The target is an acyl-CoA thioesterase from an Actinomycetes bacterium.

Target sequence: MAFRQLHRVRYVECDMQGVMHNSQYLAVIDDAVDVWTHPVLEQCIASGWDFMVKRADIVWHGPARHADVLQLELDVRRWGTSSFEVGVEAIVLADGLRCVSATVTYVGVDLENRRAAAVPGFVRAHLS

Starting antibody Fv, with heavy (HC) and light (LC) chains each numbered sequentially: VH: EVQLVESGGGLVQPGGSLRLSCAASGYTDSFNWIHWVRQAPGKGLEWIGGIDLDDGDTIFSPKFKGRFTISADTSKNTAYLQMNSLRAEDTAVYYCAREGDGGSFDYWGQGTLVTVSS VL: DIQMTQSPSSLSASVGDRVTITCRASSSISDNSLHWYQQKPGKAPKLLIYSASTLQSGVPSRFSGSRSGTDFTLTISSLQPEDFATYYCQQTDGDPTFGQGTKVEIK

The two are predicted to dock like this:
Amino acid sequence: MAFRQLHRVRYVECDMQGVMHNSQYLAVIDDAVDVWTHPVLEQCIASGWDFMVKRADIVWHGPARHADVLQLELDVRRWGTSSFEVGVEAIVLADGLRCVSATVTYVGVDLENRRAAAVPGFVRAHLS
Amino acid sequence: EVQLVESGGGLVQPGGSLRLSCAASGYTDSFNWIHWVRQAPGKGLEWIGGIDLDDGDTIFSPKFKGRFTISADTSKNTAYLQMNSLRAEDTAVYYCAREGDGGSFDYWGQGTLVTVSS
Amino acid sequence: DIQMTQSPSSLSASVGDRVTITCRASSSISDNSLHWYQQKPGKAPKLLIYSASTLQSGVPSRFSGSRSGTDFTLTISSLQPEDFATYYCQQTDGDPTFGQGTKVEIK
Repeated sequence: MAFRQLHRVRYVECDMQGVMHNSQYLAVIDDAVDVWTHPVLEQCIASGWDFMVKRADIVWHGPARHADVLQLELDVRRWGTSSFEVGVEAIVLADGLRCVSATVTYVGVDLENRRAAAVPGFVRAHLS
Repeated sequence: EVQLVESGGGLVQPGGSLRLSCAASGYTDSFNWIHWVRQAPGKGLEWIGGIDLDDGDTIFSPKFKGRFTISADTSKNTAYLQMNSLRAEDTAVYYCAREGDGGSFDYWGQGTLVTVSS
Repeated sequence: DIQMTQSPSSLSASVGDRVTITCRASSSISDNSLHWYQQKPGKAPKLLIYSASTLQSGVPSRFSGSRSGTDFTLTISSLQPEDFATYYCQQTDGDPTFGQGTKVEIK
């Protein structure tokens, strides 16, 4: 199932010309994933499991500017045993033009020993 | 084309040690996990553990943790299974397999036989 | 760990028969984490179906996977001579585990 979030481009995210800094897109994506996964956060903690970014591939198709609203759509495009890939499509809401597309690979980790850990079933169910 | 080649099997005495290798080649995706699976004669498949060939992260079946360890040489795209304190019940064909979609094992090597016998 | 129980443990069938193999998990699992393998004597397992119902590339369309309630099913619609083999299910909703296998033999 796709997850959708809106993000208004803030002044602090932009350069002097009002164009959103390239690095801020990853921060926005991280926030969207945090919001999306928040309902299972307590179960993750209780299970001693968390996930972390292993890889991000980002393509910038066009700029976003101060006060633009980005619509992000997130879905899991591929599941592994210990890993999953989140696809991200971000558009400028007002004109529907493509802003960013990204693939972010996450790996599950055991919080006690910090080694890779299989993705729990309740996480797979929530993000599917 | 994805290829997996196991090596290092053979005859070993109880209490001995053996290191198996799995050399992977061909197309690599965003997931580069290799899993070890064994099959005792006439028995089913048993997962041992897996390793990410990109950075050496591992997961293990609790049954095998301690006596067996998994490592990799990421520069050679090769996984290793170190087996210590071997017992007769460890006699099996040992396979390596690549992780694919859903966490399935989409490509397998042909296996290497380990025989633990006096 | 999630245990996978296959039924039947073996069956005999003739070429052209419809064959059904069932796999049940000891706790609820997602469709995207249930996979089916074929293994012939002396050979490595071969992935047939992943994520319950998706056919692996190169696998004939006579193979299909489905779910009914708590049971996952592998179906061979018209058994061929090359389909006599042992079939395993696997779950990857947590640490991977395999079913015990189902041997399909010629009648």

All structures and changes in binding described here are computed predictions, not measurements.

## Mutant 1

Problem: How does the starting design respond to HC F31L + HC D101N + LC S33D + LC T92V?

Solution: The mutant ranks far worse, and no reliable complex is predicted. In the starting design, HC F31 lies across target R78, W79, G80 and S83 to E85, while HC D101 forms a salt bridge with target R78. Losing the ring and the charge could matter, as could the LC edits beside target R124. The starting design remains the current lead.

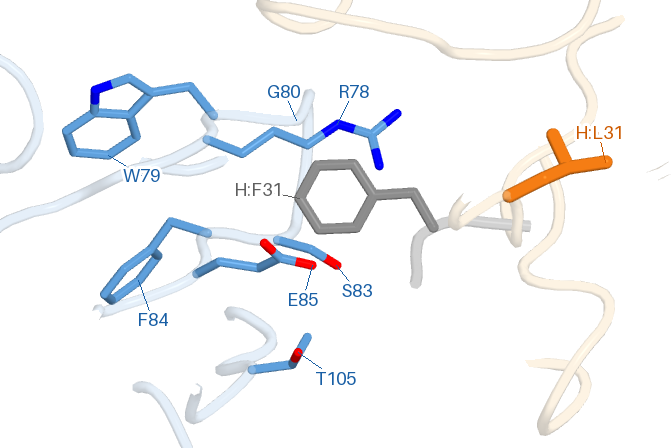
HC F31L overlaid on the earlier pose near target R78, W79 and E85, with the old side chain gray, the new one orange and target residues blue. Throughout, dashed lines are the polar contacts of just the one model drawn; some don't hold up in repeat predictions, and the text doesn't count them.

## Mutant 2

Problem: What follows from HC I59Y in CDR-H2, combined with HC E99T + HC G102Y in CDR-H3?

Solution: Predicted binding is far weaker, with no dependable pose. In the lead, HC I59 touches target A116 and A117, HC E99 hydrogen-bonds to target T81, and HC G102 pairs backbones with target W79. Threonine may be too short to replace glutamate, and the tyrosines may crowd their sites.

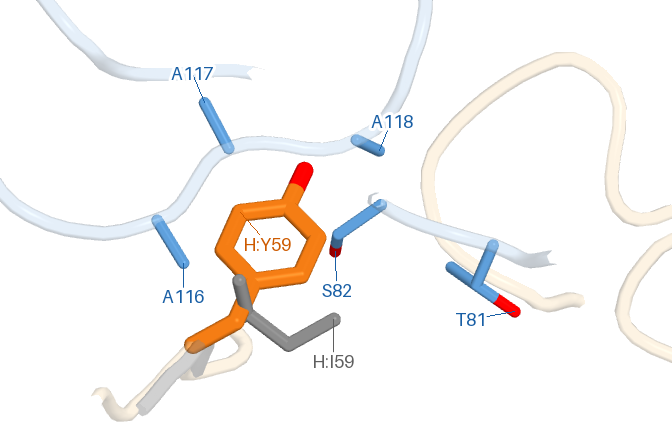
HC I59Y overlaid on the earlier pose near target T81 and A116 to A118.

## Mutant 3

Problem: What happens when LC D93N removes a charge from CDR-L3?

Solution: The predicted effect is positive, and this mutant becomes the current lead. LC D93 had a salt bridge with target R124 and a hydrogen bond to the backbone of target G121, whereas asparagine only grazes them. Meanwhile, LC N32 gains a hydrogen bond to target R124. The arginine may be freed for another partner, though the contacts do not fully explain the gain.

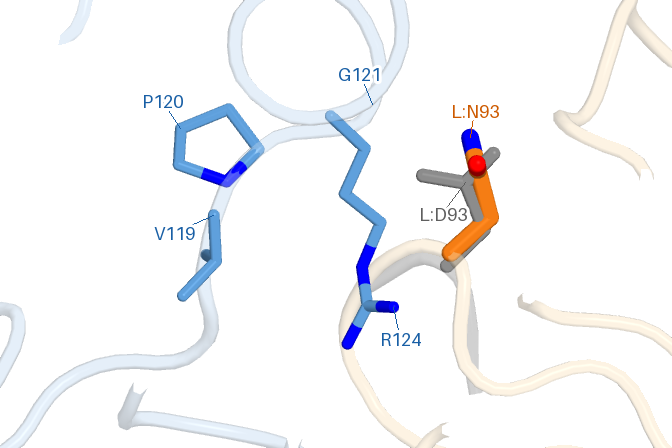
LC D93N with target V119, P120, G121 and R124.

## Mutant 4

Problem: How does HC D29S + HC D57E + LC S30T + LC N93Y compare with the new lead?

Solution: It ranks far worse and cannot be placed confidently on the target. The lead has salt bridges from HC D29 to target R78 and from HC D57 to target R115. Serine cannot supply the first, and a longer acid may shift the second. Both LC edits add bulk where contact with target G121 and R124 was light. Any of these could contribute.

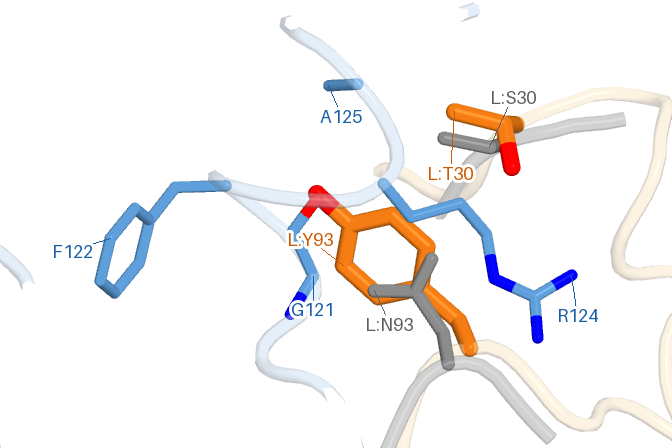
LC N93Y + LC S30T with target G121, F122, R124 and A125.

## Mutant 5

Problem: What does LC S30N in CDR-L1 do on its own?

Solution: Predicted binding is essentially unchanged, so the lead stays. Serine only skimmed the target's helix. The longer asparagine hydrogen-bonds to the backbone of target G121 and rests against target R124 and A125. However, LC N32 loses its hydrogen bond to that arginine, so gain and loss may cancel.

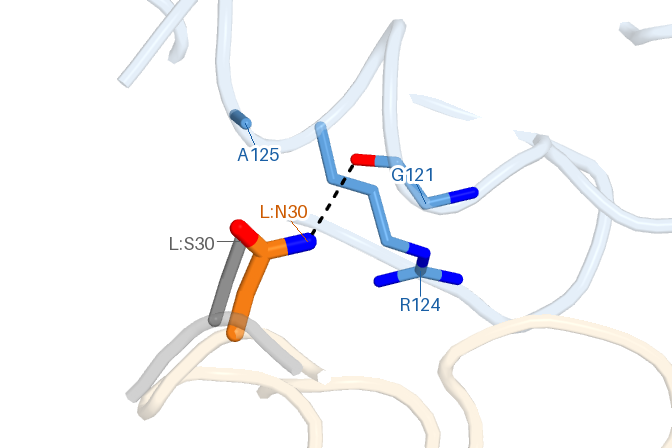
LC S30N with target G121, R124 and A125.

## Mutant 6

Problem: What is the effect of the polar set HC F31N + HC I59D + HC G102K + LC S30E?

Solution: This mutant is expected to be a far weaker binder, and its pose is unresolved. It gives up the HC F31 ring that covered target R78 to G80 and the nonpolar contact of HC I59 with target A116. The lysine also brings positive charge to a loop near target arginines. Each is a plausible cost, but none is isolated.

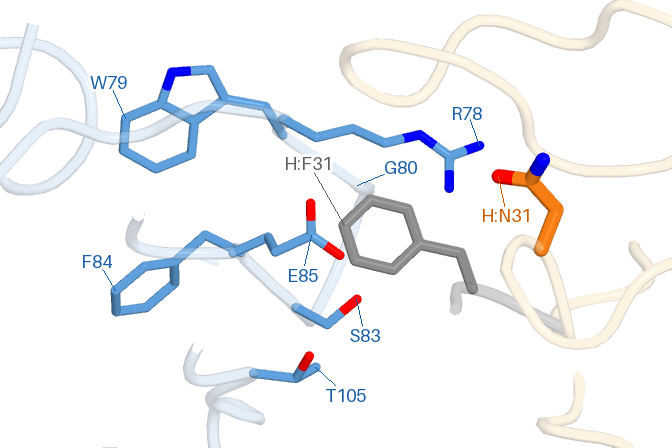
HC F31N overlaid on the earlier pose near target R78, W79 and E85.

## Mutant 7

Problem: How does an aromatic ring fare in CDR-H2, with HC I59F alone?

Solution: The mutant ranks worse. Isoleucine sat against target A116, while phenylalanine contacts target T81 and A118 instead. Both side chains are hydrophobic, so the difference probably lies in shape, with the ring fitting less well beside this alanine-rich loop.

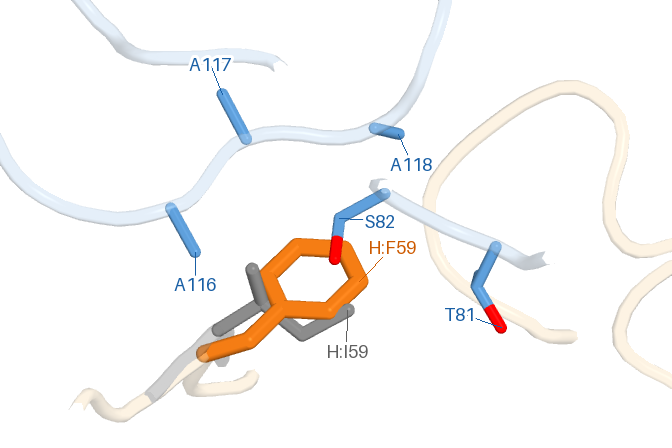
HC I59F with target T81, S82 and A116 to A118.

## Mutant 8

Problem: What comes of HC S30T + LC S30N + LC D95P?

Solution: Predicted binding is stronger, and all three edits pass into the current lead. HC T30 keeps serine's hydrogen bond to target E85 but drops the one to target R78. LC N30 again reaches target G121, R124 and A125 as LC N32 loses its bond to the arginine. LC P95 settles against target A118, which aspartate hardly reached.

Proline's nonpolar ring suits an alanine and may stiffen CDR-L3. Since LC S30N alone was neutral, the gain probably involves the other edits.

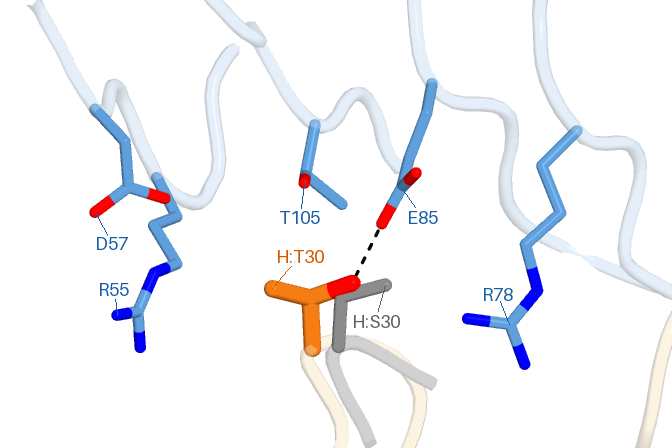
HC S30T with target R55, R78 and E85.

## Mutant 9

Problem: Two edits in HC T30S + HC D54E + HC S104T + LC N93D undo earlier ones; how does the set fare?

Solution: It ranks better and becomes the current lead. At HC 54, the longer glutamate moves the salt bridge from target K54 to R55, perhaps spreading the loop's acids more usefully over the basic strand. LC D93 lies against target G121 without its original salt bridge. HC S30 only brushes target E85, and HC 104 has no lasting contact before or after.

Unedited residues shift too. HC H35 meets target T81, HC G102 hydrogen-bonds to target R124, and HC D101 trades its salt bridge with target R78 for a bond to the W79 backbone. HC W33 loses contact with target S82, and LC N30 with target R124. No single edit can take the credit.

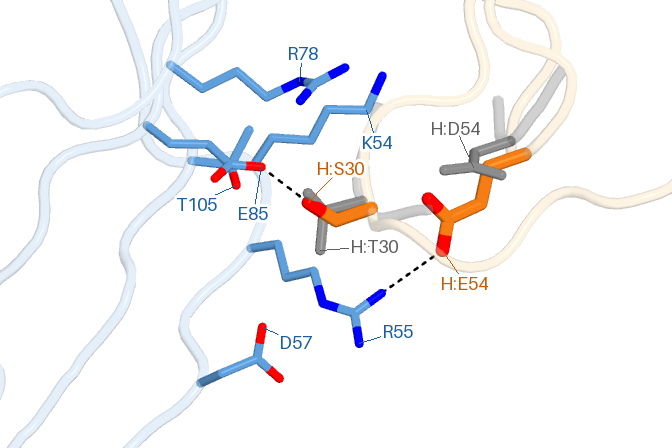
HC T30S + HC D54E with target K54, R55, R78 and E85.

## Mutant 10

Problem: What does HC E54D + HC I59W + HC D101Y + HC G102I do to this lead?

Solution: The predicted effect is strongly negative, and no trustworthy pose emerges. The mutant shortens the acid that reached target R55 and puts tryptophan where isoleucine touched target A117 and A118. It also enlarges HC 101 and 102, both hydrogen-bonded to the backbone of target W79. Crowding is a reasonable guess.

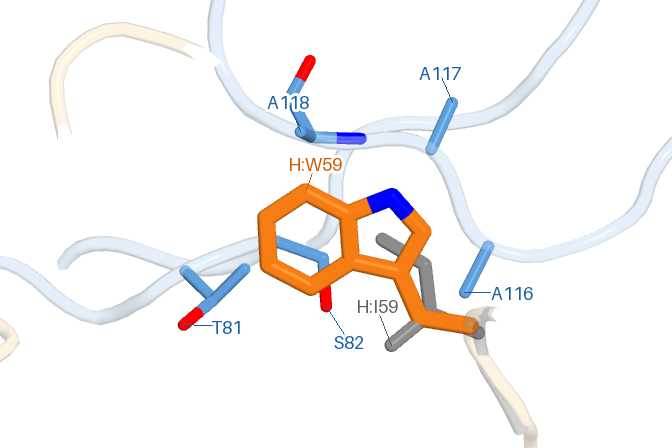
HC I59W overlaid on the earlier pose near target T81 and A116 to A118.

## Mutant 11

Problem: Where does HC T58L + HC G102L + LC D93N + LC P96D rank?

Solution: It ranks far worse, and the antibody docks differently. HC 102 leaves target W79 and R124 for A116 and A117. LC 96 exchanges packing on target T81 for a salt bridge with R115, LC 93 moves from target G121 to N113, and HC 58 loses its faint contacts. The new interactions apparently cannot replace the old arrangement.

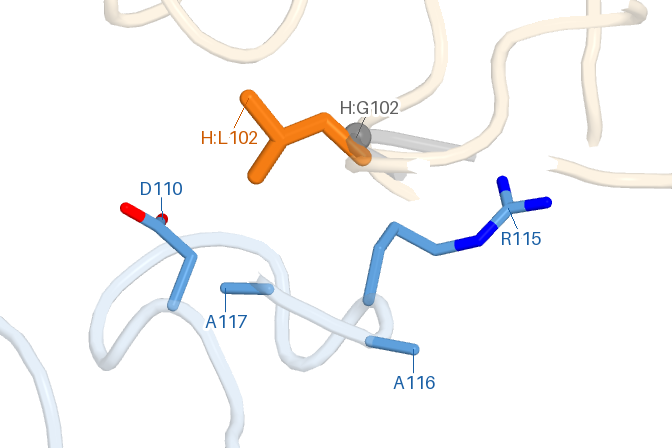
HC G102L, with the old binder overlaid on the mutant's pose, near target R115 to A117.

## Mutant 12

Problem: What results from HC D52K + HC D101G + HC G102E + LC T92I?

Solution: Predicted binding is much weaker. Reversing the charge at HC 52 removes its salt bridge with target K54, although HC D57 picks one up. HC G101 loses aspartate's contact with target R78 and bond to W79, while HC E102 keeps the backbone pairing with W79.

LC I92 packs against target T81 and R124 but lacks threonine's hydrogen-bonding hydroxyl. LC N32 and HC 102 also lose their bonds to that arginine. The polar losses seem to outweigh the added packing.

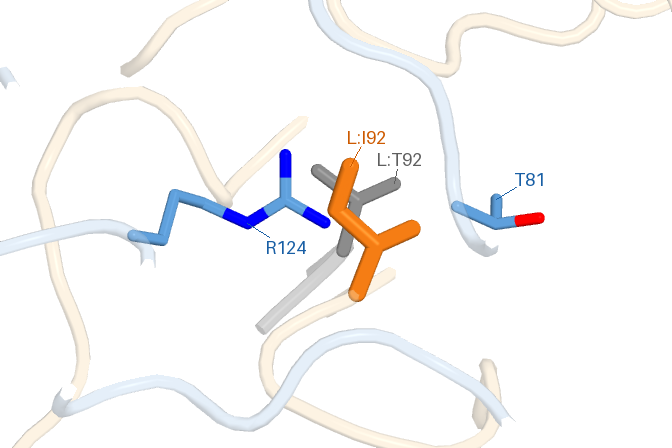
LC T92I with target T81 and R124.

## Mutant 13

Problem: How does lengthening a polar CDR-L1 side chain through LC S33Q affect the design?

Solution: The predicted effect is strongly negative. Serine hydrogen-bonded to target R124, but glutamine makes only glancing contact. HC G102 also loses its bond to that arginine, and LC N30 lets go of target G121 and A125, although LC D93 gains a bond to the G121 backbone. Because this edit stands alone, it suggests that the site needs a short side chain and that polarity is not enough.

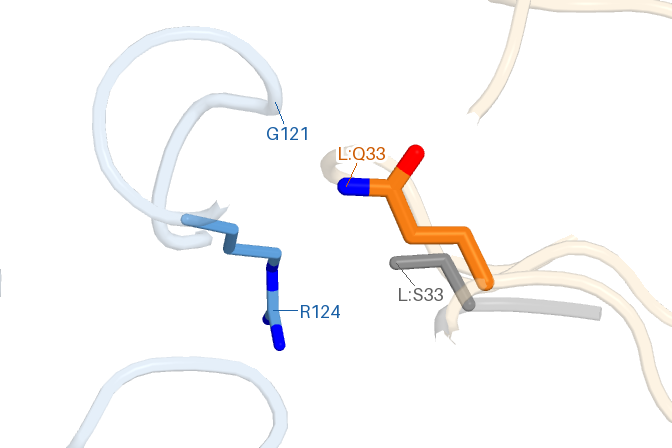
LC S33Q with target G121 and R124.

## Mutant 14

Problem: What is the outcome of HC D101V + LC N30I + LC N32H?

Solution: A much weaker binder is expected. HC V101 scarcely reaches target R78 and W79. LC I30 packs against target R124 and A125 but loses asparagine's bond to G121. LC H32 gives up hydrogen bonds to target R124 and S128, and HC G102, LC S33 and LC T92 also lose bonds to the arginine. These interactions appear to depend on one another.

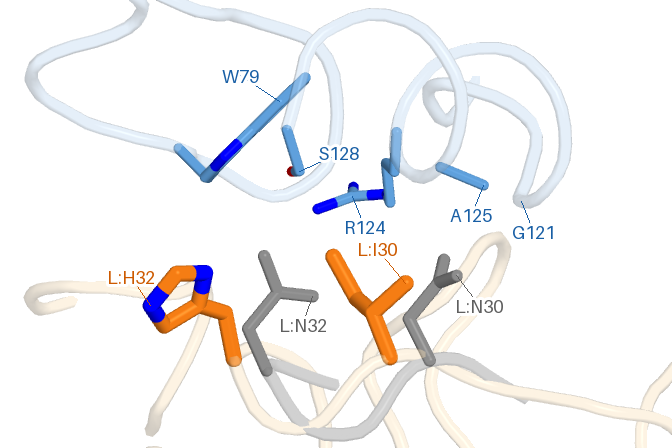
LC N30I + LC N32H with target G121, R124, A125 and S128.

## Mutant 15

Problem: How does HC F31L + HC D57Y + LC N30Y + LC D93E perform?

Solution: The mutant ranks far worse, leaving its binding mode uncertain. Leucine replaces the ring lying on target R78 and E85. One tyrosine replaces an acid at the edge of target K54, and both LC edits enlarge residues touching target G121. Lost packing or excess bulk could be responsible.

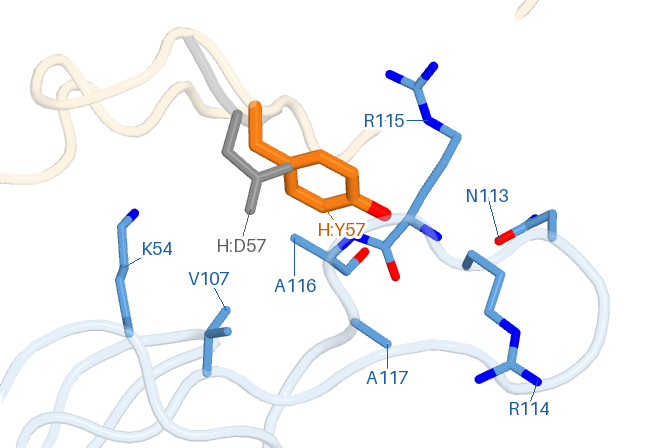
HC D57Y overlaid on the earlier pose near target K54, V107 and A116.

## Mutant 16

Problem: What happens with HC H35E + HC T58F + HC E99N + LC D93H?

Solution: Predicted binding is far weaker, and the pose changes. HC 35 and HC 99 both leave target T81 for R115, where the new glutamate forms a salt bridge. HC F58 grazes target R114, and LC H93 bonds to target D110. Losing the hold on target T81 may be what lets the antibody move.

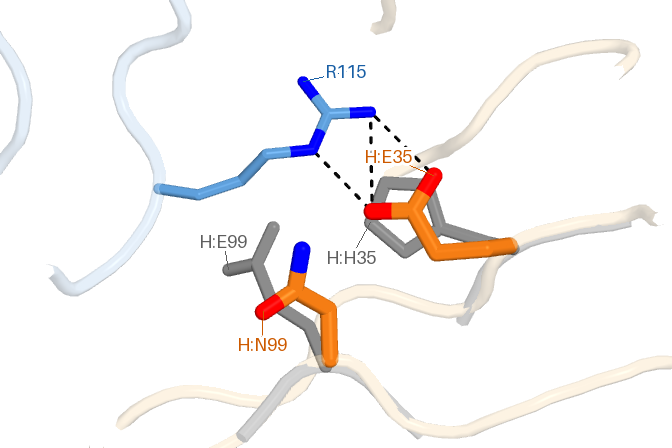
HC E99N + HC H35E, with the old binder overlaid on the mutant's pose, near target R115.

## Mutant 17

Problem: What does rewriting CDR-H3 with HC D101R + HC G102P + HC G103R do?

Solution: It ranks far worse, with no convincing complex. All three original residues hydrogen-bond to the backbone of target W79. Proline has no backbone NH to donate and restricts the loop's shape, while the arginines may be repelled by target R78.

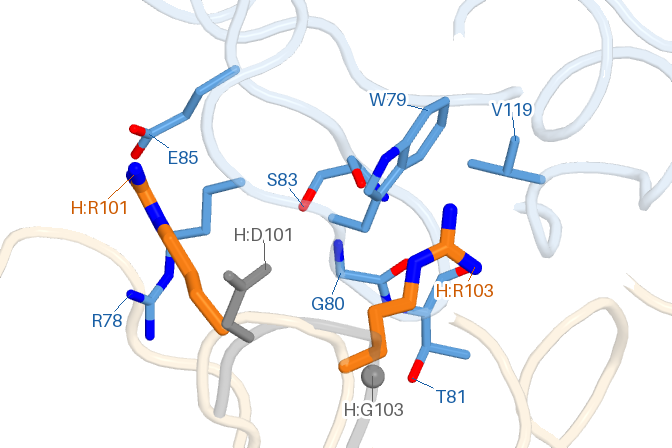
HC G103R + HC D101R overlaid on the earlier pose near target R78 to T81.

## What the predictions favor

Mutant 9 is the best design overall, ranking far better than the start with a confidently modelled interface. Its net edits are HC D54E + HC S104T + LC S30N + LC D95P.

Final sequence: VH: EVQLVESGGGLVQPGGSLRLSCAASGYTDSFNWIHWVRQAPGKGLEWIGGIDLEDGDTIFSPKFKGRFTISADTSKNTAYLQMNSLRAEDTAVYYCAREGDGGTFDYWGQGTLVTVSS VL: DIQMTQSPSSLSASVGDRVTITCRASSSINDNSLHWYQQKPGKAPKLLIYSASTLQSGVPSRFSGSRSGTDFTLTISSLQPEDFATYYCQQTDGPPTFGQGTKVEIK

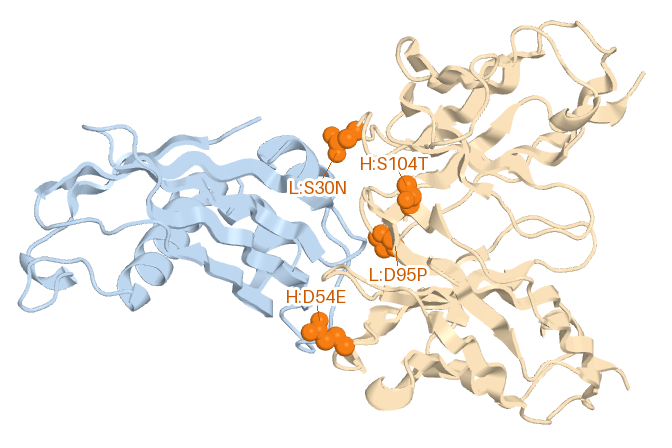
The final complex, with the target pale blue, the binder pale orange and side chains that differ from the start as orange spheres.

Along target R78 to T81, the predictions favor a close-fitting CDR-H3: acids at HC 99 and 101, and glycines at HC 102 and 103 for backbone pairing with target W79. HC F31 covers target R78 and E85, while HC H35 and LC P96 pack against target T81. Target K54 and R55 are best met by acids at HC 52, 54 and 55. Most of this evidence comes from combined edits, so individual contributions remain uncertain.

Around target R124, the predictions favor small hydrogen-bonding residues, namely LC N32, S33 and T92, with LC N30 bonding to nearby G121. Target A117 and A118 suit compact nonpolar partners such as HC I59 and LC P95.

The clearest things to avoid, each tested alone, are glutamine at LC 33 and phenylalanine at HC 59. The combined edits also argue against filling the CDR-H3 glycines, replacing HC F31 or HC E99, and adding positive charge opposite the target's basic residues.